Mutating a minibinder against an Actinoplanes MarR-type protein

The surface covered by this 89-residue helical minibinder ran from a group of helices across a stretch of strands and loops on its target, an HTH marR-type domain-containing protein from Actinoplanes. All structures and binding effects described here were computed, and none was measured.

Target sequence: MYREYLAALVLFHQSAAQAVGLGPTDYQALNLLELRGPQTPGALATGLGLTTGATTRLVDRLVSAGYVERTMNTSDRRKITVAAVATPPALTGLLAGVRASIGAYVSGLDRNQQAVLQGYWQAATTGYADAVADLAARRH

Starting binder: LEELKRAIAENKARLDDLEREMRRLGAAPDLFEVLGSLKRINRHLEERAATADPNSFFLEEDLAAVGRNLAAVRELEADFAAEVRRRAQ

A model of the two together, with the target as the first chain:
């Protein structure tokens, strides 16, 4: 069950990236910007495990596609931030379909049952984030 | 979902009011650049909300994003107020 869930999750996001014409790293960059809000190019590079140059080229692609823009940081206007400003239209439909199925199931749960799901998602997020950080540390 | 839509509408109203004041009193071009960016982000959040699942379980990230943009709007309001104050000196 658990490994079948992971396979479905990974395959969906890989397929969705291909369907909207984004490379896997470009897709993840857009996801991080949606999730975390505007970030400096340095923070984005760190979050993606990329060099500064690779990050610049990635942001250029997303800006050219209309999904991302560069703007002044509100806290320090001398700094540039990168922000998500649109979602690929095809991706919106794909995400809505998946969320509708999962949402229908979750709507049938009570508060305690939903809290258990939140506990799992938090634990899994922490576990995978720590493992990714460990892998990144090994490359240096 | 209704909380998310209300927050987005509130941010839009604040941005519209701020734009009116900035045009009426004059503002530095970089303040208008930031204003434009925050408006585009808020419109994007509105579009996300339009396709959002009404289950509150999935809305927490959207609410957080709206809150971050509100904080940025408040910073821009403060920056503009400070600019106006300096010109009065």
């Amino acid at each position: 069950m658990y490994r079948e869930y992971l396979a479905a999750l990974v395959l969906f996001h890989q397929s969705a990236a291909q369907a909207v014409g984004l490379g896997p790293t470009d897709y993840q960059a857009l996801n991080l910007l949606e999730l975390r809000g505007p970030q400096t190019p340095g923070a984005l590079a760190t979050g993606l495990g990329l060099t500064t140059g690779a990050t610049t080229r990635l942001v250029d692609r997303l800006v050219s596609a209309g999904y991302v823009e560069r703007t002044m940081n509100t806290s320090d206007r001398r700094k540039i931030t990168v922000a998500a400003v649109a979602t690929p239209p095809a991706l919106t439909g794909l995400l809505a379909g998946v969320r509708a199925s999962i949402g229908a199931y979750v709507s049938g749960l009570d508060r305690n049952q939903q809290a258990v799901l939140q506990g799992y998602w938090q634990a899994a997020t922490t576990g995978y984030a720590d493992a990714v950080a460990d892998l990144a540390a090994r490359r240096h | 979902l209704e909380e998310l839509k209300r927050a987005i509408a509130e941010n839009k109203a604040r941005l519209d009011d701020l734009e009116r004041e900035m045009r009426r009193l004059g503002a530095a071009p970089d303040l208008f650049e930031v204003l434009g960016s925050l408006k585009r982000i808020n419109r994007h959040l509105e579009e996300r909300a339009a396709t959002a699942d009404p289950n509150s379980f999935f809305l927490e990230e959207d609410l957080a994003a709206v809150g971050r943009n509100l904080a940025a709007v408040r910073e821009l309001e403060a920056d503009f107020a400070a600019e106006v104050r300096r010109r009065a000196q």

Initially, binder helix 2 lay along the target's strands, helix 3 passed target L35 and T74, and the turn between them met the helices bearing target V106 and W121. Each mutant was compared with its parent, the best design up to that point.

1. The A9E/F57Y mutant was predicted to bind about as well as the parent, which was kept. Binder F57 had packed against target V106, Q118 and W121; the tyrosine stayed on V106 and hydrogen-bonded to W121, perhaps an even trade of packing for a polar bond. Binder position 9 lay outside the interface.

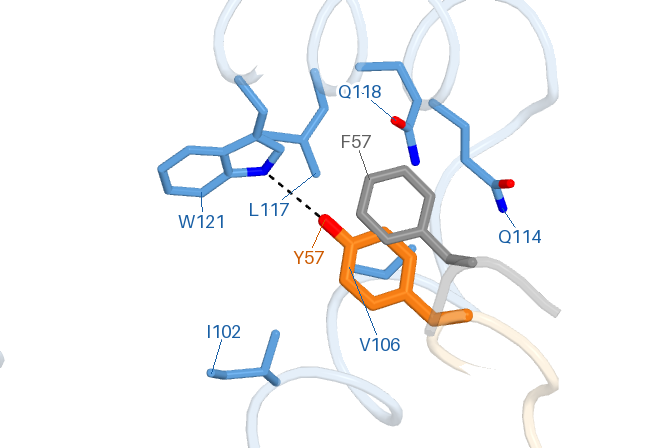
F57Y near target V106, Q118 and W121, with the old side chain gray, the new one orange and target residues blue. In every panel, a dashed line is a polar contact in that particular model; the text goes by what most predictions agree on, which may be fewer bonds.

2. The binder with H44N and E46A underperformed the parent in predicted binding. Binder H44 had hydrogen-bonded to target E34 and rested against V85, A86 and T87. The smaller asparagine reached only V85 and A86, and binder R48 lost its salt bridge to target E34. Binder position 46 made no stable contact, so H44N was the likelier cause.

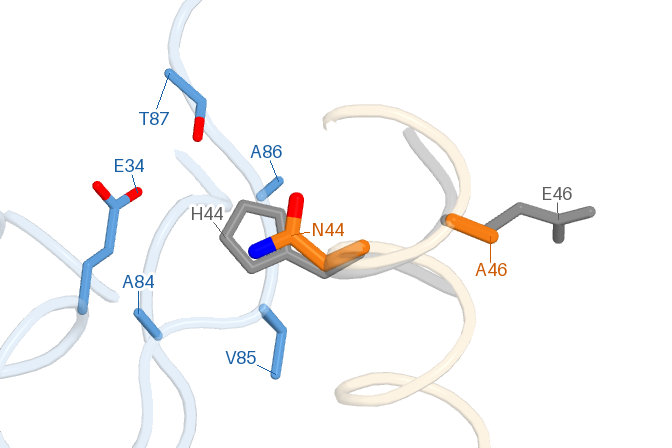
H44N and E46A, with target E34, V85, A86 and T87.

3. Computed binding by the E33V/R40F mutant trailed far behind that of the parent. Binder R40 had formed a salt bridge with target E69, whereas phenylalanine lay on target A84 through T87 in a different pose. Binder position 33, once peripheral, now packed against target E69 and T71. Giving that acid a valine in place of a charged partner may have been costly.

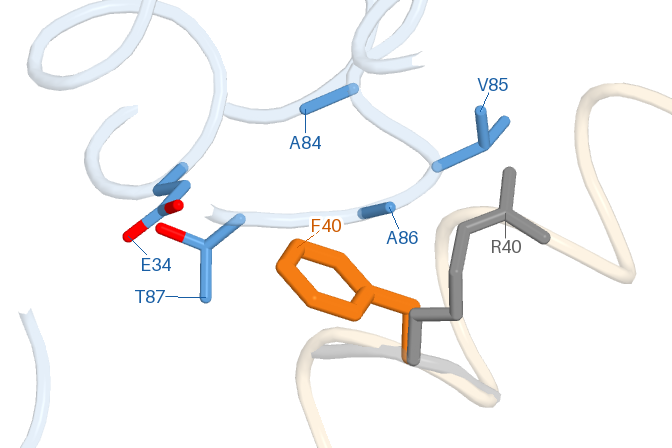
R40F near target A84 through T87, with the old binder laid onto the new pose.

4. With D53P and F57L, the modelled association seemed to hold, and the parent stayed. The proline settled on target R99 and A100, which aspartate had only grazed, while leucine kept target V106 and W121 and exchanged Q118 for I102. The added packing may have offset the loss of binder N55's hydrogen bonds to target G103 and S107.

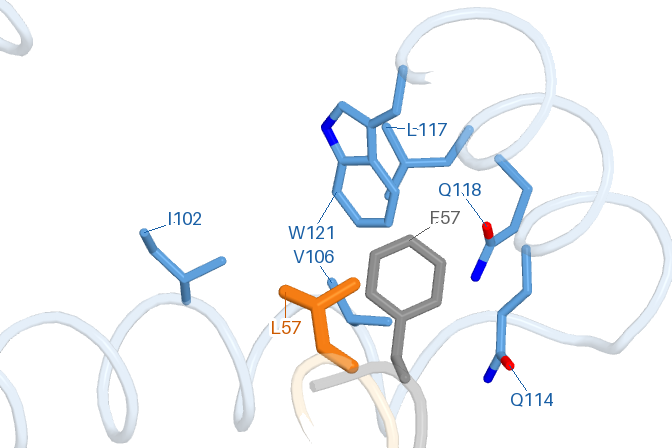
F57L beside target I102, V106 and W121.

5. R40F and F58R left the predicted hold on the target far looser than the parent's. They removed the charge paired with target E69 and the ring lying on target I102 and G103. The mutant could not be placed reliably, so its contacts were unknown and the blame could not be divided.

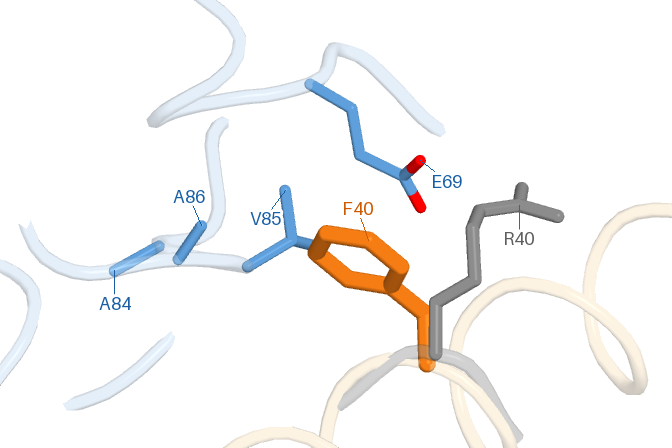
R40F near target E69 and V85, with the mutant laid onto the earlier design's pose.

6. The V34T/E61Y mutant lost a great deal of predicted affinity. Binder V34 had sat against target M72 and R77; threonine instead hydrogen-bonded to the M72 backbone and touched target T74, while binder D30, L31 and A72 lost packing in that region. Binder position 61 stayed on target L35. Disturbed packing was a plausible cause, though neither mutation was tested alone.

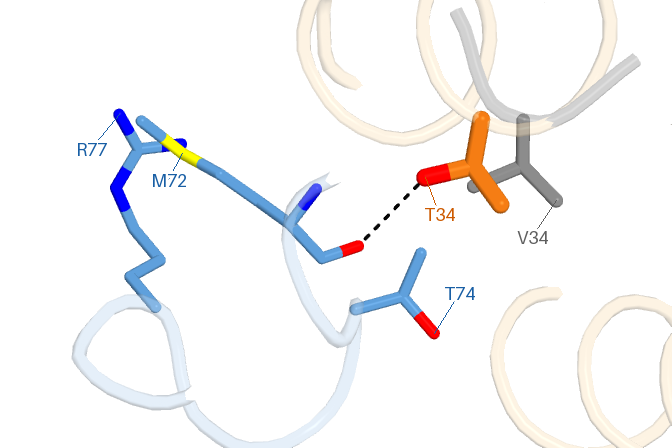
V34T with target M72, T74 and R77.

7. The T51S/L76E mutant was a stronger predicted binder than the parent and replaced it. Binder L76 had made no lasting contact, but glutamate hydrogen-bonded to target T71 and T81, whose hydroxyls suit a carboxylate. Binder S51 gave up the threonine's contact with target T92. The pose shifted, bringing binder R48 to the backbone of target E34 and parting binder D30 from target R77. Either mutation could have driven this.

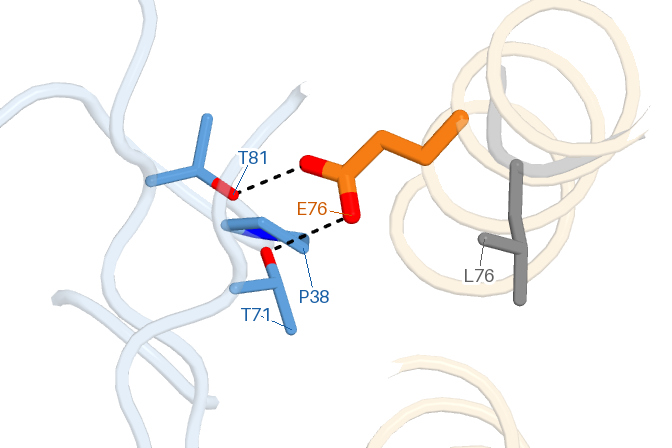
L76E near target P38, T71 and T81, with the old binder laid onto the new pose.

8. The binder with A52F, F57Y, F80L and A81V was predicted to outbind the parent and was carried forward. Binder Y57 kept the phenylalanine's packing on target G103 and V106, added W121 and hydrogen-bonded to Q118. Binder L80 just brushed target T74, and the other two positions stayed clear. The tyrosine offered the most visible explanation, but it was not isolated, and mutant 1 had carried it without gain.

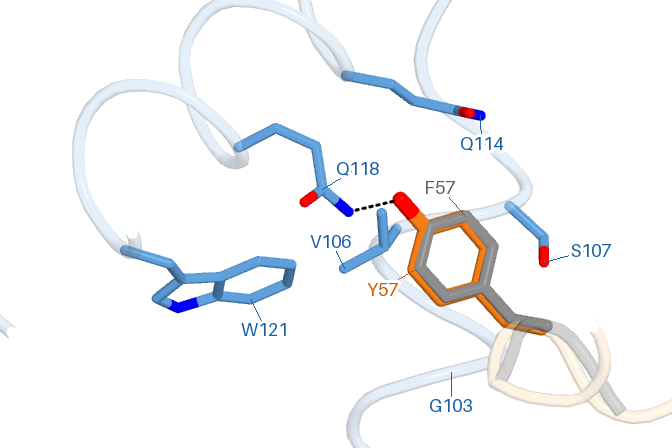
F57Y among target G103, V106, Q118 and W121.

9. Predicted binding by the L31V/A65Q mutant trailed that of the parent. Binder position 31 lost a faint contact with target T74. Glutamine sat on target L35 as alanine had, but binder R68 lost its bond to that residue's backbone and binder A72 left target P38. The extra bulk may have displaced helix 3, outweighing new polar contacts with target E34 and G37.

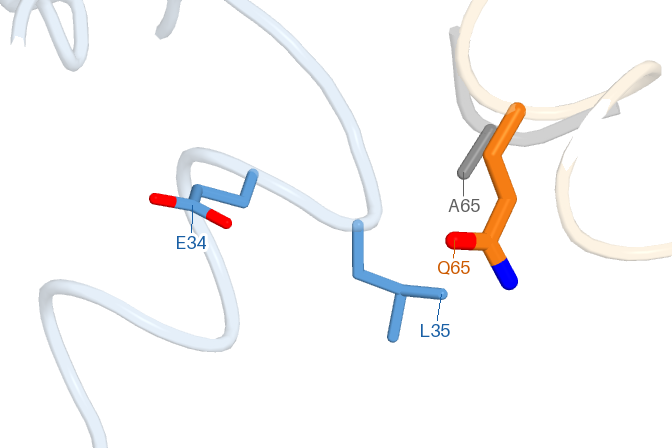
A65Q next to target E34 and L35.

10. With N11I and I41R, the modelled association seemed to improve, making this the new parent. Arginine packed against target A83 as isoleucine had, and binder position 11 remained off the interface. Binder R48 gained a salt bridge to target E34, which may have helped, but the mutated residues' own contacts did not explain the gain.

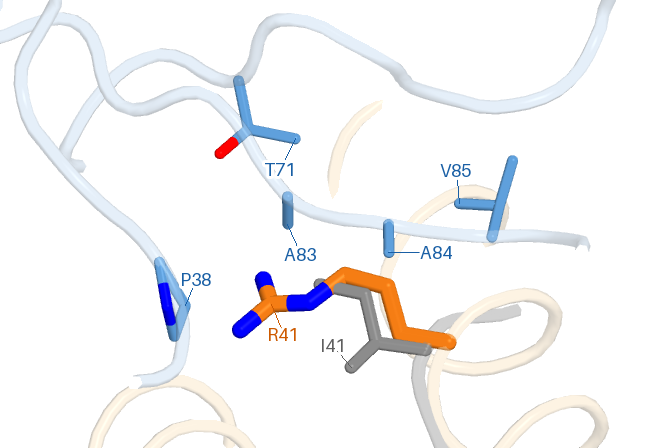
I41R with target P38, T71 and A83.

11. R68W and D79S left the computed hold looser than the parent's. Binder R68 had hydrogen-bonded to the backbone of target L35, which tryptophan merely skimmed, and binder R48's salt bridge to target E34 disappeared. Binder position 79 stayed marginal, pointing to the lost arginine as the more probable cause.

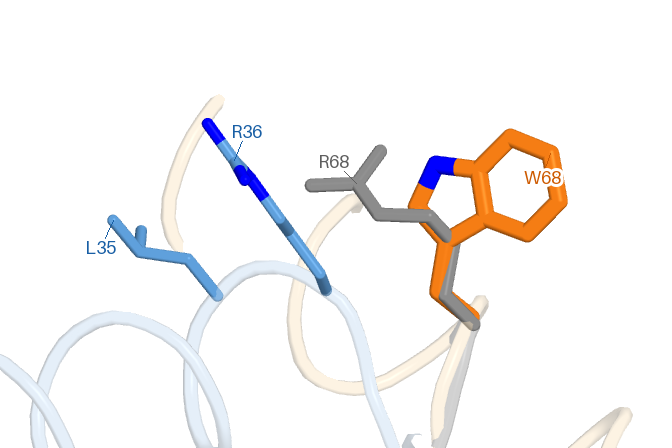
R68W beside target L35 and R36.

12. The S37A/R48K/N69Q/E76D mutant lost predicted affinity. Binder A37 could not keep the serine's hydrogen bond to target E69. Binder K48 still touched target E34, but without arginine's salt bridge or backbone bond, and binder D76 lost the glutamate's by now slight contact with target P38 and T71. Binder Q69 added contacts with target E34, apparently too little to compensate.

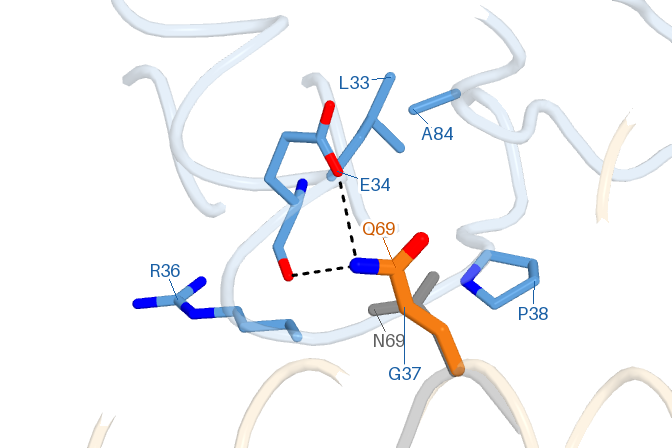
N69Q near target E34, G37 and P38.

13. The R41I/Y57K/F58E/R87E mutant was predicted to be a far weaker binder than the parent. The rings of binder Y57 and F58 had covered target I102, G103, V106 and W121; lysine reached only target S107, and glutamate only R99. Binder position 41 stayed on target A83. New salt bridges from binder E58 and E87 to target R99 and R77, respectively, seemingly could not repay the lost nonpolar packing.

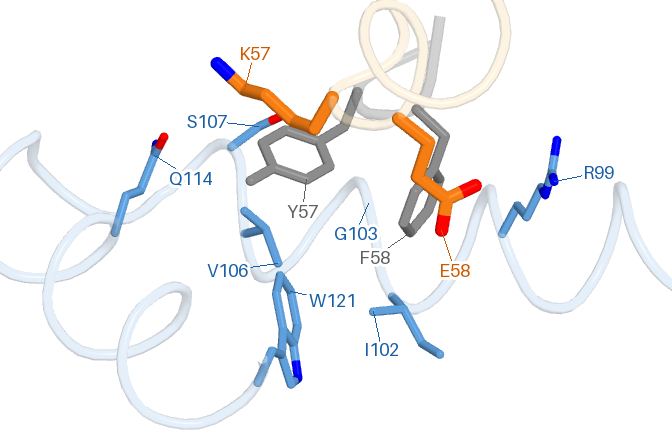
Y57K and F58E with target R99, I102, V106, S107 and W121.

14. The binder with S37W and A65E fell far short of the parent in predicted binding. Tryptophan spread over target E69, T71, T81 and A83 but lost the serine's hydrogen bond to E69. Glutamate kept alanine's contact with target L35 while placing an acid against target E34. Binder R40, A72 and E83 all lost packing, suggesting that the larger side chains wedged the surfaces apart.

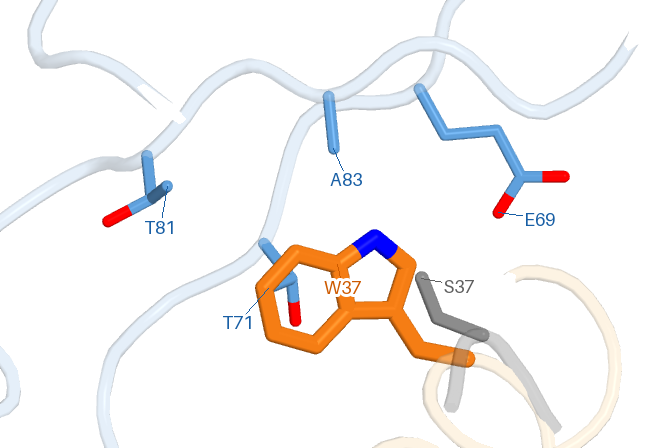
S37W against target E69, T71, T81 and A83.

15. Computed binding by the K12R/L35V/E46R/A71N mutant resembled that of the parent, which was retained. None of these binder positions engaged the target steadily before or after. Binder D30 lost its salt bridge to target R77 at no evident cost.

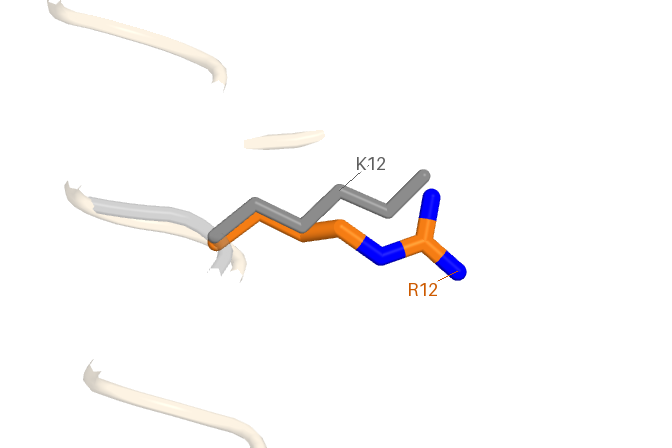
K12R, with no target residue close enough to draw.

16. With E60Q and V84A, the modelled association seemed to hold, and the parent again stayed. Both positions lay on binder helix 3 without stable target contacts in either form, which probably explained the indifference.

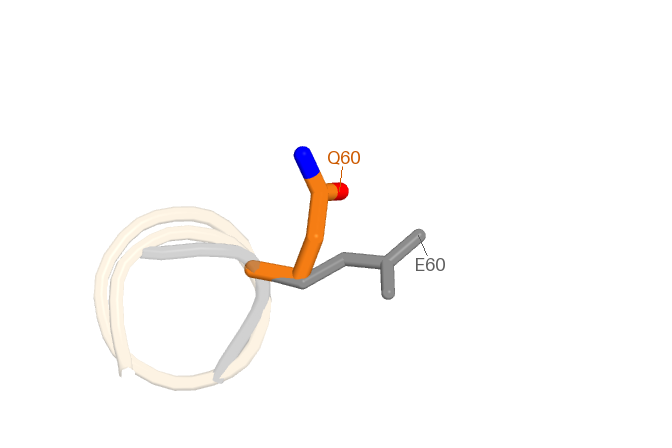
E60Q, with no target residue near enough to show.

The best design overall was mutant 10, carrying N11I, I41R, T51S, A52F, F57Y, L76E, F80L and A81V. It was predicted to bind far better than the starting binder, with a confidently modelled interface.

Final binder: LEELKRAIAEIKARLDDLEREMRRLGAAPDLFEVLGSLKRRNRHLEERAASFDPNSYFLEEDLAAVGRNLAAVREEEADLVAEVRRRAQ

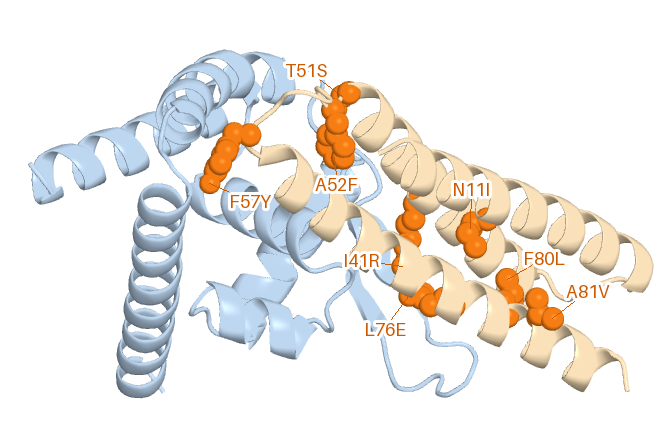
The whole final complex, with the target pale blue, the binder pale orange and side chains that differ from the start as orange spheres.

On the target's helical patch around I102, V106 and W121, the predictions favored hydrophobic side chains at binder positions 57 and 58. The best design used tyrosine and phenylalanine, although leucine at 57 was tolerated in an earlier parent. Around the target's acids, they favored hydrogen-bond donors and positive charge: binder S37 and R40 for target E69, and binder H44 and R48 for target E34. Binder R68 bonding to the backbone of target L35, with a small A65 nearby, also appeared useful. Binder R41 and E76 arrived in improved mutants, but their individual worth remained uncertain.

The predictions disfavored mutants with charges at binder positions 57 and 58, phenylalanine at 40, tryptophan at 68, or extra bulk at 37 and 65. Even mild-looking swaps such as V34T, H44N and R48K appeared in weaker predicted binders. Because mutations always came in groups, each of these preferences was an inference.